Antibody mutations against a TrkA domain protein

The target is a TrkA domain protein from Actinomycetes: MGHGIKVTELFGIGTKYEIACSRQQRLAVVHLKDGRRELYAFEAGGNADEPSAVIHLDEEEARRVAAVLLGTYFQD

The starting antibody Fv, numbered sequentially along its heavy (H:) and light (L:) chains, with target residues left unprefixed: VH: QVQLVQSGAEVKKPGSSVKVSCKASGYPFVFVLIHWVRQAPGQGLEWIGVIAIVFDDDAYNQKFKGRATITADKSTSTAYMELSSLRSEDTAVYYCAREDIWTSLGDGLQLVWGQGTLVTVSS VL: QIQLTQSPSSLSASVGDRVTITCSASSSIYYFYWYQQKPGKAPKAWIYKADNLESGVPSRFSGSGSGTDYTLTISSLQPEDFATYYCQQQDDNGATFGGGTKVEIK

A model of the two together, with the target as the first chain:
């Protein structure tokens, strides 16, 4: 049960996570089997089938984004 | 409104290759997965593989690895499945099926199937 | 690779009968679906995530199960339900289909 996050398998390719955000926005993250992360943004009132922005992340970059979003980033 | 139109039936000799096409219309081709599934006469469904066009990635059923090649051409909105070293047991209807990566409702399996392509392998 | 075994492989039943089709997996699975296929036609998605009907599927159909054992039930068989029903799972290695259950109306 993906409460607040919808999780869908992309047959043999990876896992898609969709998050409904405030102001009718949507964020999606795709975890590819090879470690790539794809971040997609969907604007309110936009085309539900086409993202308005795409960010390509590797695993390390995804960790940095997560840390910043959670406020746990520590700069030495 | 979205349609997948496959190439016509083929008759092939053992040892040859076949390339089946699957053209999408009425939908952007980039944010989809294209699956290939076959069905031998009187038999069940057998998954061959998938291409994820946006990720430039694919995956194959191990049974077909080495004989099946799945490709796509974004400019023509067409996916292809080529099967080499054909044998009589490769006689089947070959289907392409589209999975939408983005789903507005989110909970259903969103496969749209082509009409099928009969490939007959006989001497 | 996970094996899916459907039972029975075929059945004949009368209109109004309750029909039950089973699908057993060789190991526990998580993503489970049912498809309906009529002769000469491509398969149609029928039940997703084991127990959720696709849009347009009549309420006489139901699905249940988890882990290794899954069931599709038709509470009162109708003439338009003549078809072959396939179970399907997906995992990191792709998709696997069961062998199918052919339902014939007497």
């Amino acid at each position: 049960m993906g409460h607040g996050i919808k999780v869908t398998e992309l047959f043999g390719i990876g896992t898609k996570y969709e998050i409904a955000c405030s102001r009718q926005q949507r964020l999606a993250v795709v975890h590819l089997k090879d470690g790539r992360r794809e971040l997609y943004a969907f604007e309110a009132g936009g085309n539900a089938d086409e993202p308005s922005a795409v960010i390509h992340l590797d695993e390390e970059e995804a960790r940095r984004v997560a840390a910043v979003l959670l406020g746990t980033y520590f700069q030495d | 409104q979205v349609q997948l139109v496959q190439s016509g039936a083929e008759v092939k000799k053992p040892g040859s290759s076949v390339k089946v096409s699957c053209k999408a219309s009425g939908y952007p081709f980039v944010f989809v997965l294209i699956h290939w599934v076959r069905q031998a006469p009187g038999q069940g469904l057998e998954w061959i593989g998938v291409i994820a066009i946006v990720f430039d990635d694919d995956a194959y059923n191990q049974k077909f690895k080495g004989r099946a090649t799945i490709t796509a051409d974004k400019s023509t909105s067409t996916a292809y499945m080529e099967l080499s070293s054909l044998r009589s047991e490769d006689t089947a209807v070959y289907y392409c099926a589209r999975e939408d990566i983005w789903t507005s409702l989110g909970d259903g399996l969103q496969l749209v199937w082509g009409q099928g392509t009969l490939v007959t392998v006989s001497s | 690779q996970i094996q899916l075994t459907q039972s029975p492989s075929s059945l004949s039943a009368s209109v109004g009968d309750r029909v039950t089709i089973t699908c057993s997996a060789s190991s526990s699975i998580y993503y489970f679906y049912w498809y309906q296929q009529k002769p000469g036609k491509a398969p149609k998605a029928w039940i997703y995530k084991a127990d959720n009907l696709e849009s347009g599927v009549p309420s006489r159909f139901s699905g249940s199960g988890s882990g290794t054992d899954y069931t599709l039930t038709i509470s009162s068989l109708q003439p338009e339900d003549f078809a072959t029903y396939y179970c399907q799972q997906q995992d990191d290695n792709g998709a696997t289909f069961g062998g199918g259950t052919k339902v014939e109306i007497k």

All structures and binding changes described here are computed predictions, not measurements.

Problem: H:F31, in CDR-H1, rests against the target's P51. What does H:F31V do?

Solution: The modelled interaction gets weaker, and the starting design remains the incumbent. The variant cannot be placed reliably, but valine probably loses the broad face that an aromatic ring offers a proline.

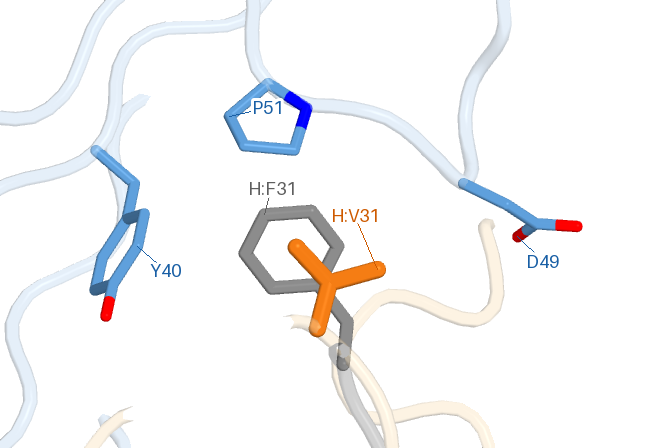
H:F31V near Y40, D49 and P51, with the old side chain gray, the new one orange and target residues blue. Each close-up shows one of several predicted models, with close polar atoms joined by dashes; the description keeps to bonds found in a majority of the models.

Problem: H:V54 in CDR-H2 grazes Y40, and H:G106 in CDR-H3 makes a backbone hydrogen bond to K6. How does H:V54I + H:G106Q fare?

Solution: Predicted binding is essentially unchanged, so neither mutation is kept. H:I54 now packs against Y40, and H:Q106 preserves the backbone bond. H:W102 gains contact with P51 and H:S104 a backbone bond to D49, yet these additions bring no clear advantage.

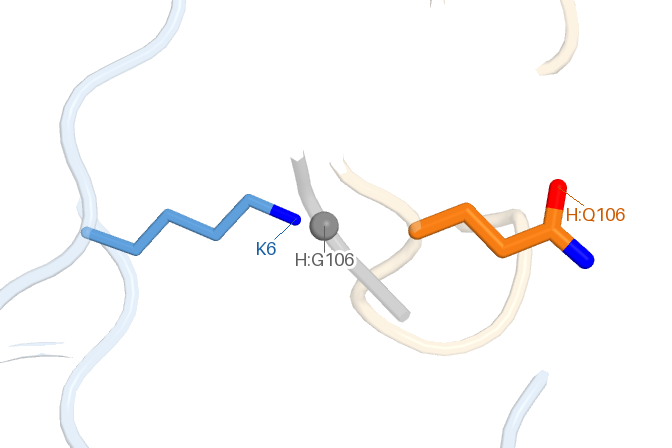
H:G106Q beside the target's K6.

Problem: H:F55 in CDR-H2 sits among L10, I13, V30, L32 and E38, with a backbone hydrogen bond to R36. What follows from H:F55E?

Solution: The variant is predicted to bind more weakly and is dropped. Its pose is uncertain, but a carboxylate would likely be ill suited to a mostly hydrophobic patch bordered by the acidic E38.

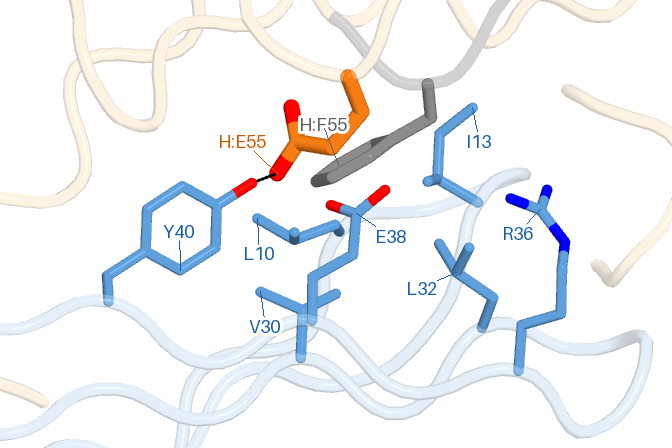
H:F55E with the target's L10, I13, V30, L32 and E38.

Problem: What about H:F55Y, which adds a hydroxyl to the ring lying in that same patch?

Solution: It comes out behind in the prediction, and phenylalanine stays. No dependable structure shows why, though burying a polar group among aliphatic side chains may be costly.

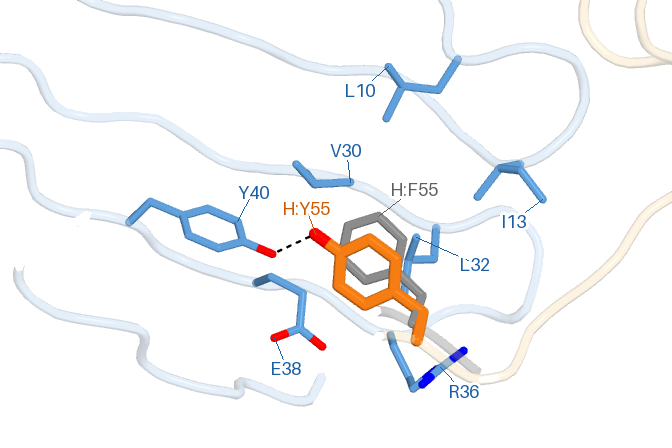
H:F55Y amid the target's I13, V30, L32, E38 and Y40.

Problem: H:L33 in CDR-H1 contacts L10, while H:V54 only brushes Y40. What is the effect of H:L33I + H:V54L?

Solution: The modelled interaction gets stronger, making this variant the incumbent. H:I33 retains L10 and H:L54 packs against Y40. Elsewhere, H:W47 meets F11, H:W102 meets P51, and L:D92 no longer lies close to the like-charged E9. A snugger hydrophobic fit is plausible, but neither mutation can be credited alone, and H:I54 reached Y40 earlier without a gain.

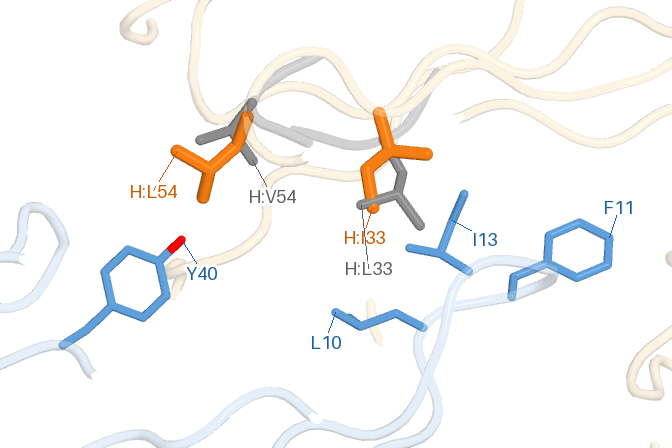
H:L33I + H:V54L with the target's L10, F11, I13 and Y40.

Problem: L:K49 in CDR-L2 makes glancing contact with V7. How does L:K49Q compare with the incumbent?

Solution: The two are about level in the prediction, so lysine is retained. L:Q49 has no consistent partner on the target, while H:V50 picks up I13. This peripheral side chain seems to contribute little.

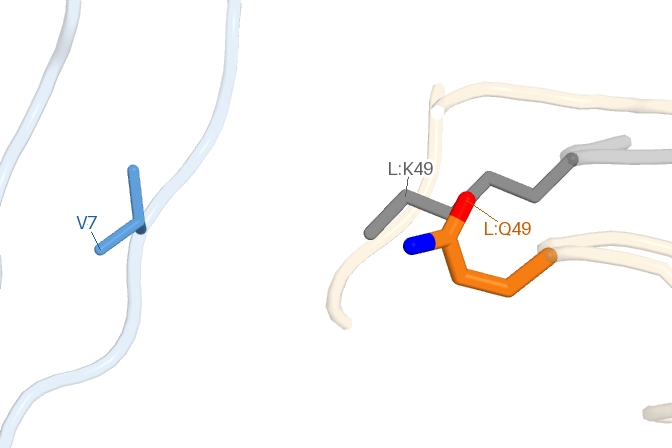
L:K49Q beside the target's V7.

Problem: H:T103 in CDR-H3 just reaches D49. What happens with H:T103K?

Solution: Predicted binding is improved, and the mutation joins the incumbent. H:K103 lies against D49, where its length and positive charge probably suit the acidic loop. Contacts also appear between H:Y27 and D49, H:V50 and I13, and H:L109 and F11, although H:W47 leaves F11.

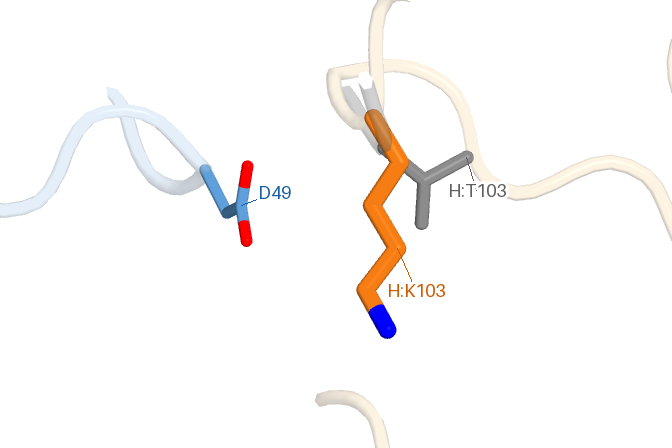
H:T103K beside the target's D49.

Problem: H:K103 contacts D49, and its neighbor H:S104 skims K16. What does H:K103Y + H:S104R do?

Solution: The modelled interaction gets much weaker, and the pair is discarded. Without a trustworthy pose, the explanation is tentative: the variant removes a positive charge beside D49 and adds one near K16, which may repel it.

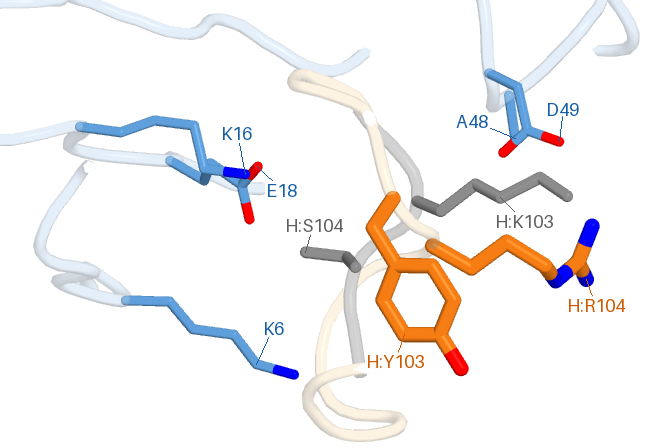
H:K103Y + H:S104R with the target's K6, K16, E18, A48 and D49.

Problem: In the incumbent, H:F55 touches I13, V30, L32, E38 and Y40, while H:G108 in CDR-H3 grazes T8. How does H:F55L + H:G108Q fare?

Solution: It falls far behind in the prediction and is set aside, with no reliable placement on the target. Leucine may fill the patch less fully than a ring, or glutamine may disturb a loop shape that glycine allows.

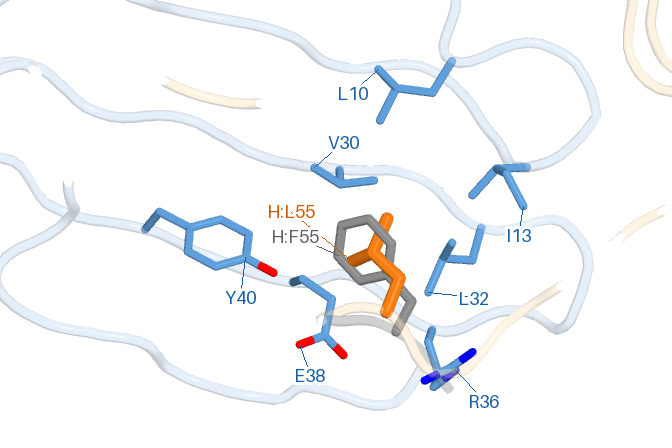
H:F55L among the target's I13, V30, L32, E38 and Y40.

Problem: H:Y27 in CDR-H1 leans on D49 and hydrogen-bonds to its backbone, while H:G106 now lightly touches T8. What comes of H:Y27R + H:G106T?

Solution: Predicted binding is reduced, so the incumbent stands. H:R27 forms a salt bridge with D49, but H:K103 loses its contact there, and H:T106 finds no steady partner. Arginine may merely displace lysine while giving up the tyrosine's interactions, though the threonine could also be responsible.

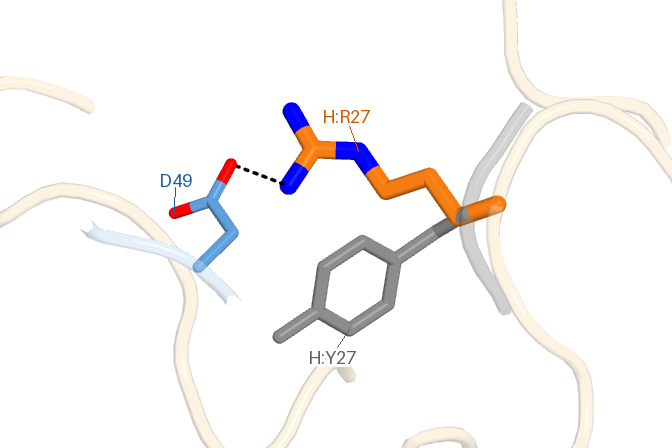
H:Y27R beside the target's D49.

Problem: H:V50 in CDR-H2 lies against G12 and I13, and H:G106 brushes T8. What is the effect of H:V50F + H:G106T?

Solution: The pair is expected to hurt and is not kept. H:F50 touches the same residues, H:T106 grazes K6, H:I33 gains I13 and H:L105 makes a backbone bond to K6. However, H:F55 loses E38 and Y40, and H:D57 loses I13. The larger ring may shift CDR-H2, but H:G106T, shared with the previous variant, remains a suspect.

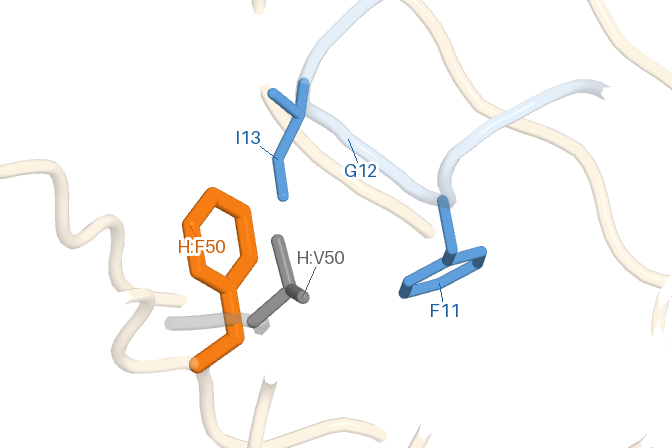
H:V50F with the target's F11, G12 and I13.

Problem: L:Y31 in CDR-L1 rests on E9, and L:D92 in CDR-L3 makes a backbone hydrogen bond to K33. What happens with L:Y31F + L:D92H?

Solution: The variant is predicted to bind far more tightly and becomes the incumbent. L:F31 covers V7 as well as E9. L:H92 hydrogen-bonds to E9 through both backbone and side chain, and packs against G14 and K33. L:D91 gains a backbone bond with G12, while H:W47 and H:L111 replace H:L109 at F11. Exchanging an acid near E9 for a hydrogen-bond donor is a plausible cause, although neither mutation is tested alone.

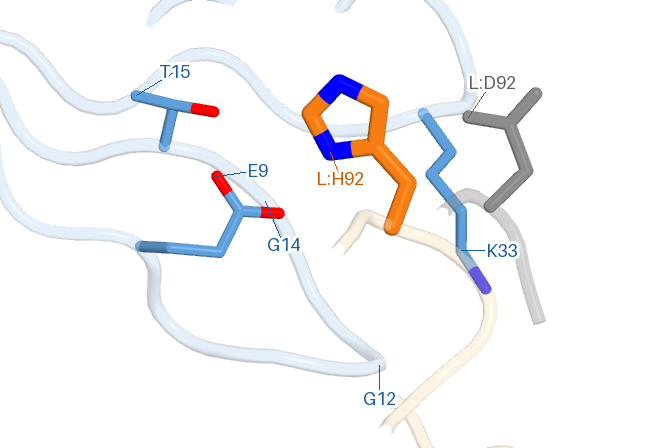
L:D92H with the target's E9, G12, G14 and K33, the old binder overlaid on the new pose.

Problem: H:W102 in CDR-H3 spans K16, A28, Y40, F42, D49 and P51, with a backbone bond to R26, and H:K103 contacts D49. What does H:W102F + H:K103E do?

Solution: Predicted binding is sharply reduced, and the incumbent stays. H:F102 loses K16, A28 and the R26 bond, while H:E103 puts a negative charge beside D49. H:D57 also leaves I13, and H:L111 leaves F11. Reduced coverage and charge repulsion probably both contribute.

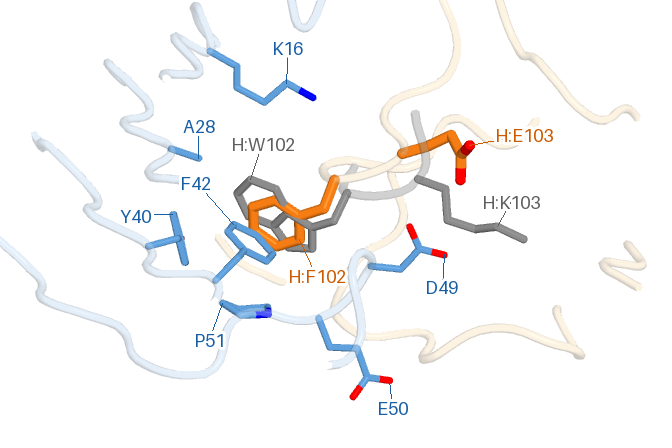
H:W102F + H:K103E with the target's K16, A28, Y40, F42, D49 and P51.

Problem: H:F55 occupies the patch around I13, V30 and L32, and H:I101 in CDR-H3 makes a backbone bond to K16. How does H:F55Y + H:I101F compare?

Solution: It comes out far behind in the prediction and is dropped. H:Y55 hydrogen-bonds to Y40 but loses I13 and V30. H:F101 keeps the K16 bond and reaches L10 and V30, while H:I33 loses L10, H:D57 loses I13 and H:Y27 loses its bond to D49. The two new rings may compete for space.

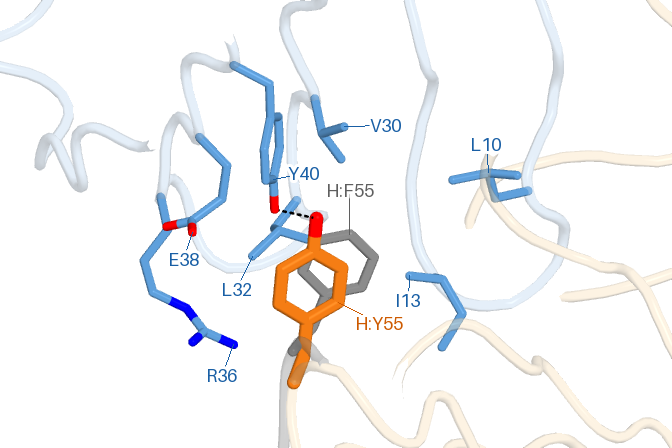
H:F55Y with the target's L10, I13, V30, L32 and Y40.

Problem: With H:F55 touching I13, V30, L32, E38 and Y40, what does H:F55Y alone do in this incumbent?

Solution: The modelled interaction gets much weaker, so phenylalanine remains. Tyrosine again bonds to Y40 and loses I13, and H:W102 loses its bond to R26. The hydroxyl is thus enough for a large predicted loss, probably because the new bond cannot repay the disturbed packing.

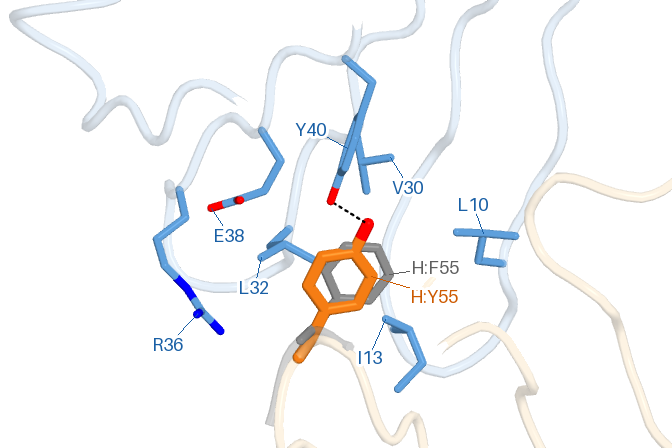
H:F55Y among the target's I13, V30, L32, E38 and Y40.

Problem: H:F31 lies against E50 and P51, and L:G94 in CDR-L3 skims F11 and G12. What follows from H:F31Y + L:G94Y?

Solution: This variant is predicted to bind more weakly and is not carried forward. Both tyrosines keep the earlier contacts, but the backbone bonds from L:D91 to G12 and L:H92 to E9 disappear, and H:L111 leaves F11. That pattern suggests that replacing glycine distorts CDR-L3, though the mutations are not separated.

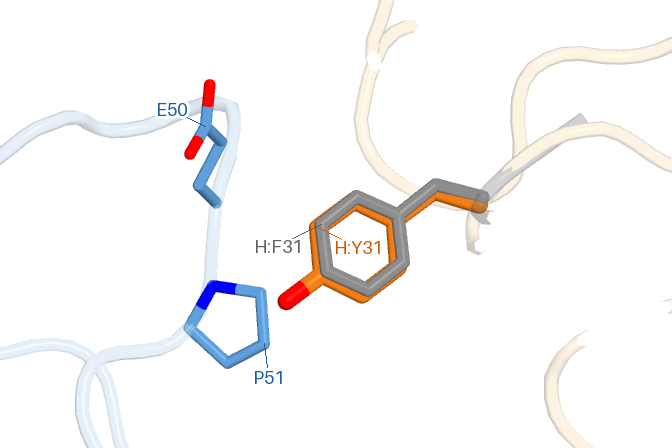
H:F31Y beside the target's E50 and P51.

Problem: L:A95 in CDR-L3 sits against F11. What is the effect of L:A95W?

Solution: It is expected to hurt badly, and alanine stays. Tryptophan only grazes F11, which loses H:H35 and H:W47, and H:D57 leaves I13. New contacts, including L:F31 with F11 and H:F55 with L10, do not compensate. The bulky ring probably crowds the pocket that holds F11 between the chains.

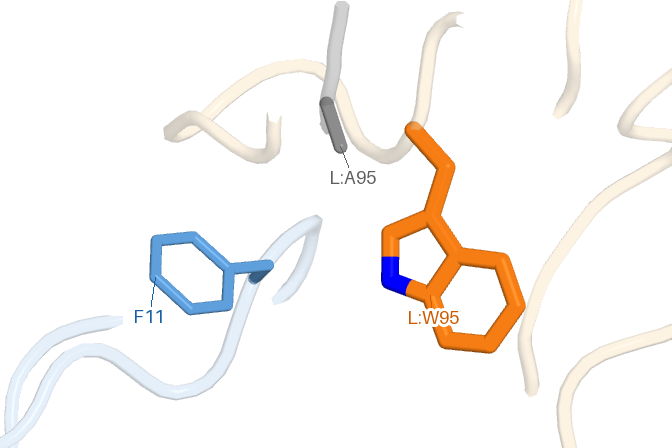
L:A95W beside the target's F11.

Problem: H:W102 covers the surface around K16, A28, Y40 and F42, while L:H92 bonds to E9 and touches G14 and K33. How does H:W102F + L:H92F fare?

Solution: Predicted binding is reduced, leaving the incumbent in place. H:F102 retains only Y40, F42 and P51. L:F92 makes backbone bonds to E9 and K33 and still lies against K33, but loses G14 and the side-chain bond to E9. Either mutation could explain the decline.

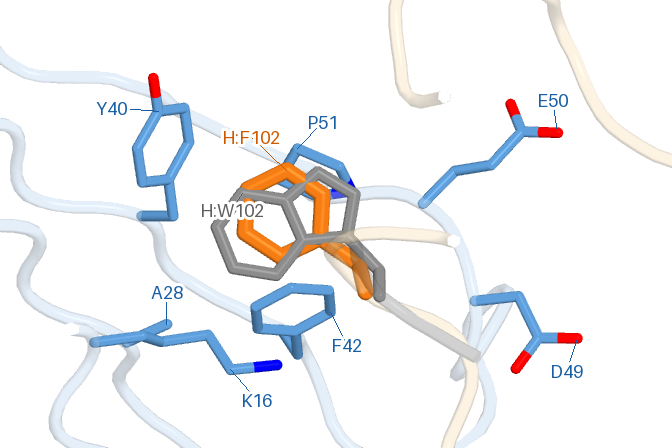
H:W102F with the target's K16, A28, Y40, F42, D49 and P51.

The best design overall carries H:L33I + H:V54L + H:T103K + L:Y31F + L:D92H. It is predicted to bind far more tightly than the start, with moderate confidence in the modelled interface.

Final sequence: VH: QVQLVQSGAEVKKPGSSVKVSCKASGYPFVFVIIHWVRQAPGQGLEWIGVIAILFDDDAYNQKFKGRATITADKSTSTAYMELSSLRSEDTAVYYCAREDIWKSLGDGLQLVWGQGTLVTVSS VL: QIQLTQSPSSLSASVGDRVTITCSASSSIYFFYWYQQKPGKAPKAWIYKADNLESGVPSRFSGSGSGTDYTLTISSLQPEDFATYYCQQQDHNGATFGGGTKVEIK

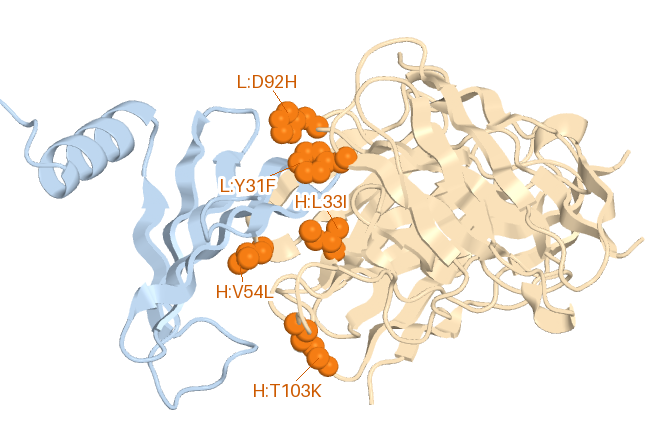
The final complex, with the target pale blue, the binder pale orange and side chains that differ from the start as orange spheres.

What does this target want from a binder? The predictions favor phenylalanine at H:55 against I13, V30 and L32, and apparently the broad ring of tryptophan at H:102 across K16, A28, Y40 and F42. The target's F11 seems best housed among H:H35, H:W47, H:L111 and L:Q90, with a small residue at L:95. Isoleucine at H:33 and leucine at H:54 are favored as a pair against L10 and Y40.

Along the acidic loop at D49 and E50, the predictions favor lysine at H:103, supported by H:Y27 and H:F31. Near E9, they favor phenylalanine at L:31 together with a hydrogen-bonding histidine at L:92.

They argue against polar or charged groups at H:55, valine at H:31 and bulk at L:95. Less certainly, since these mutations come in pairs, they also disfavor a smaller ring at H:102, an acid at H:103 and large aromatics at H:50 or L:94.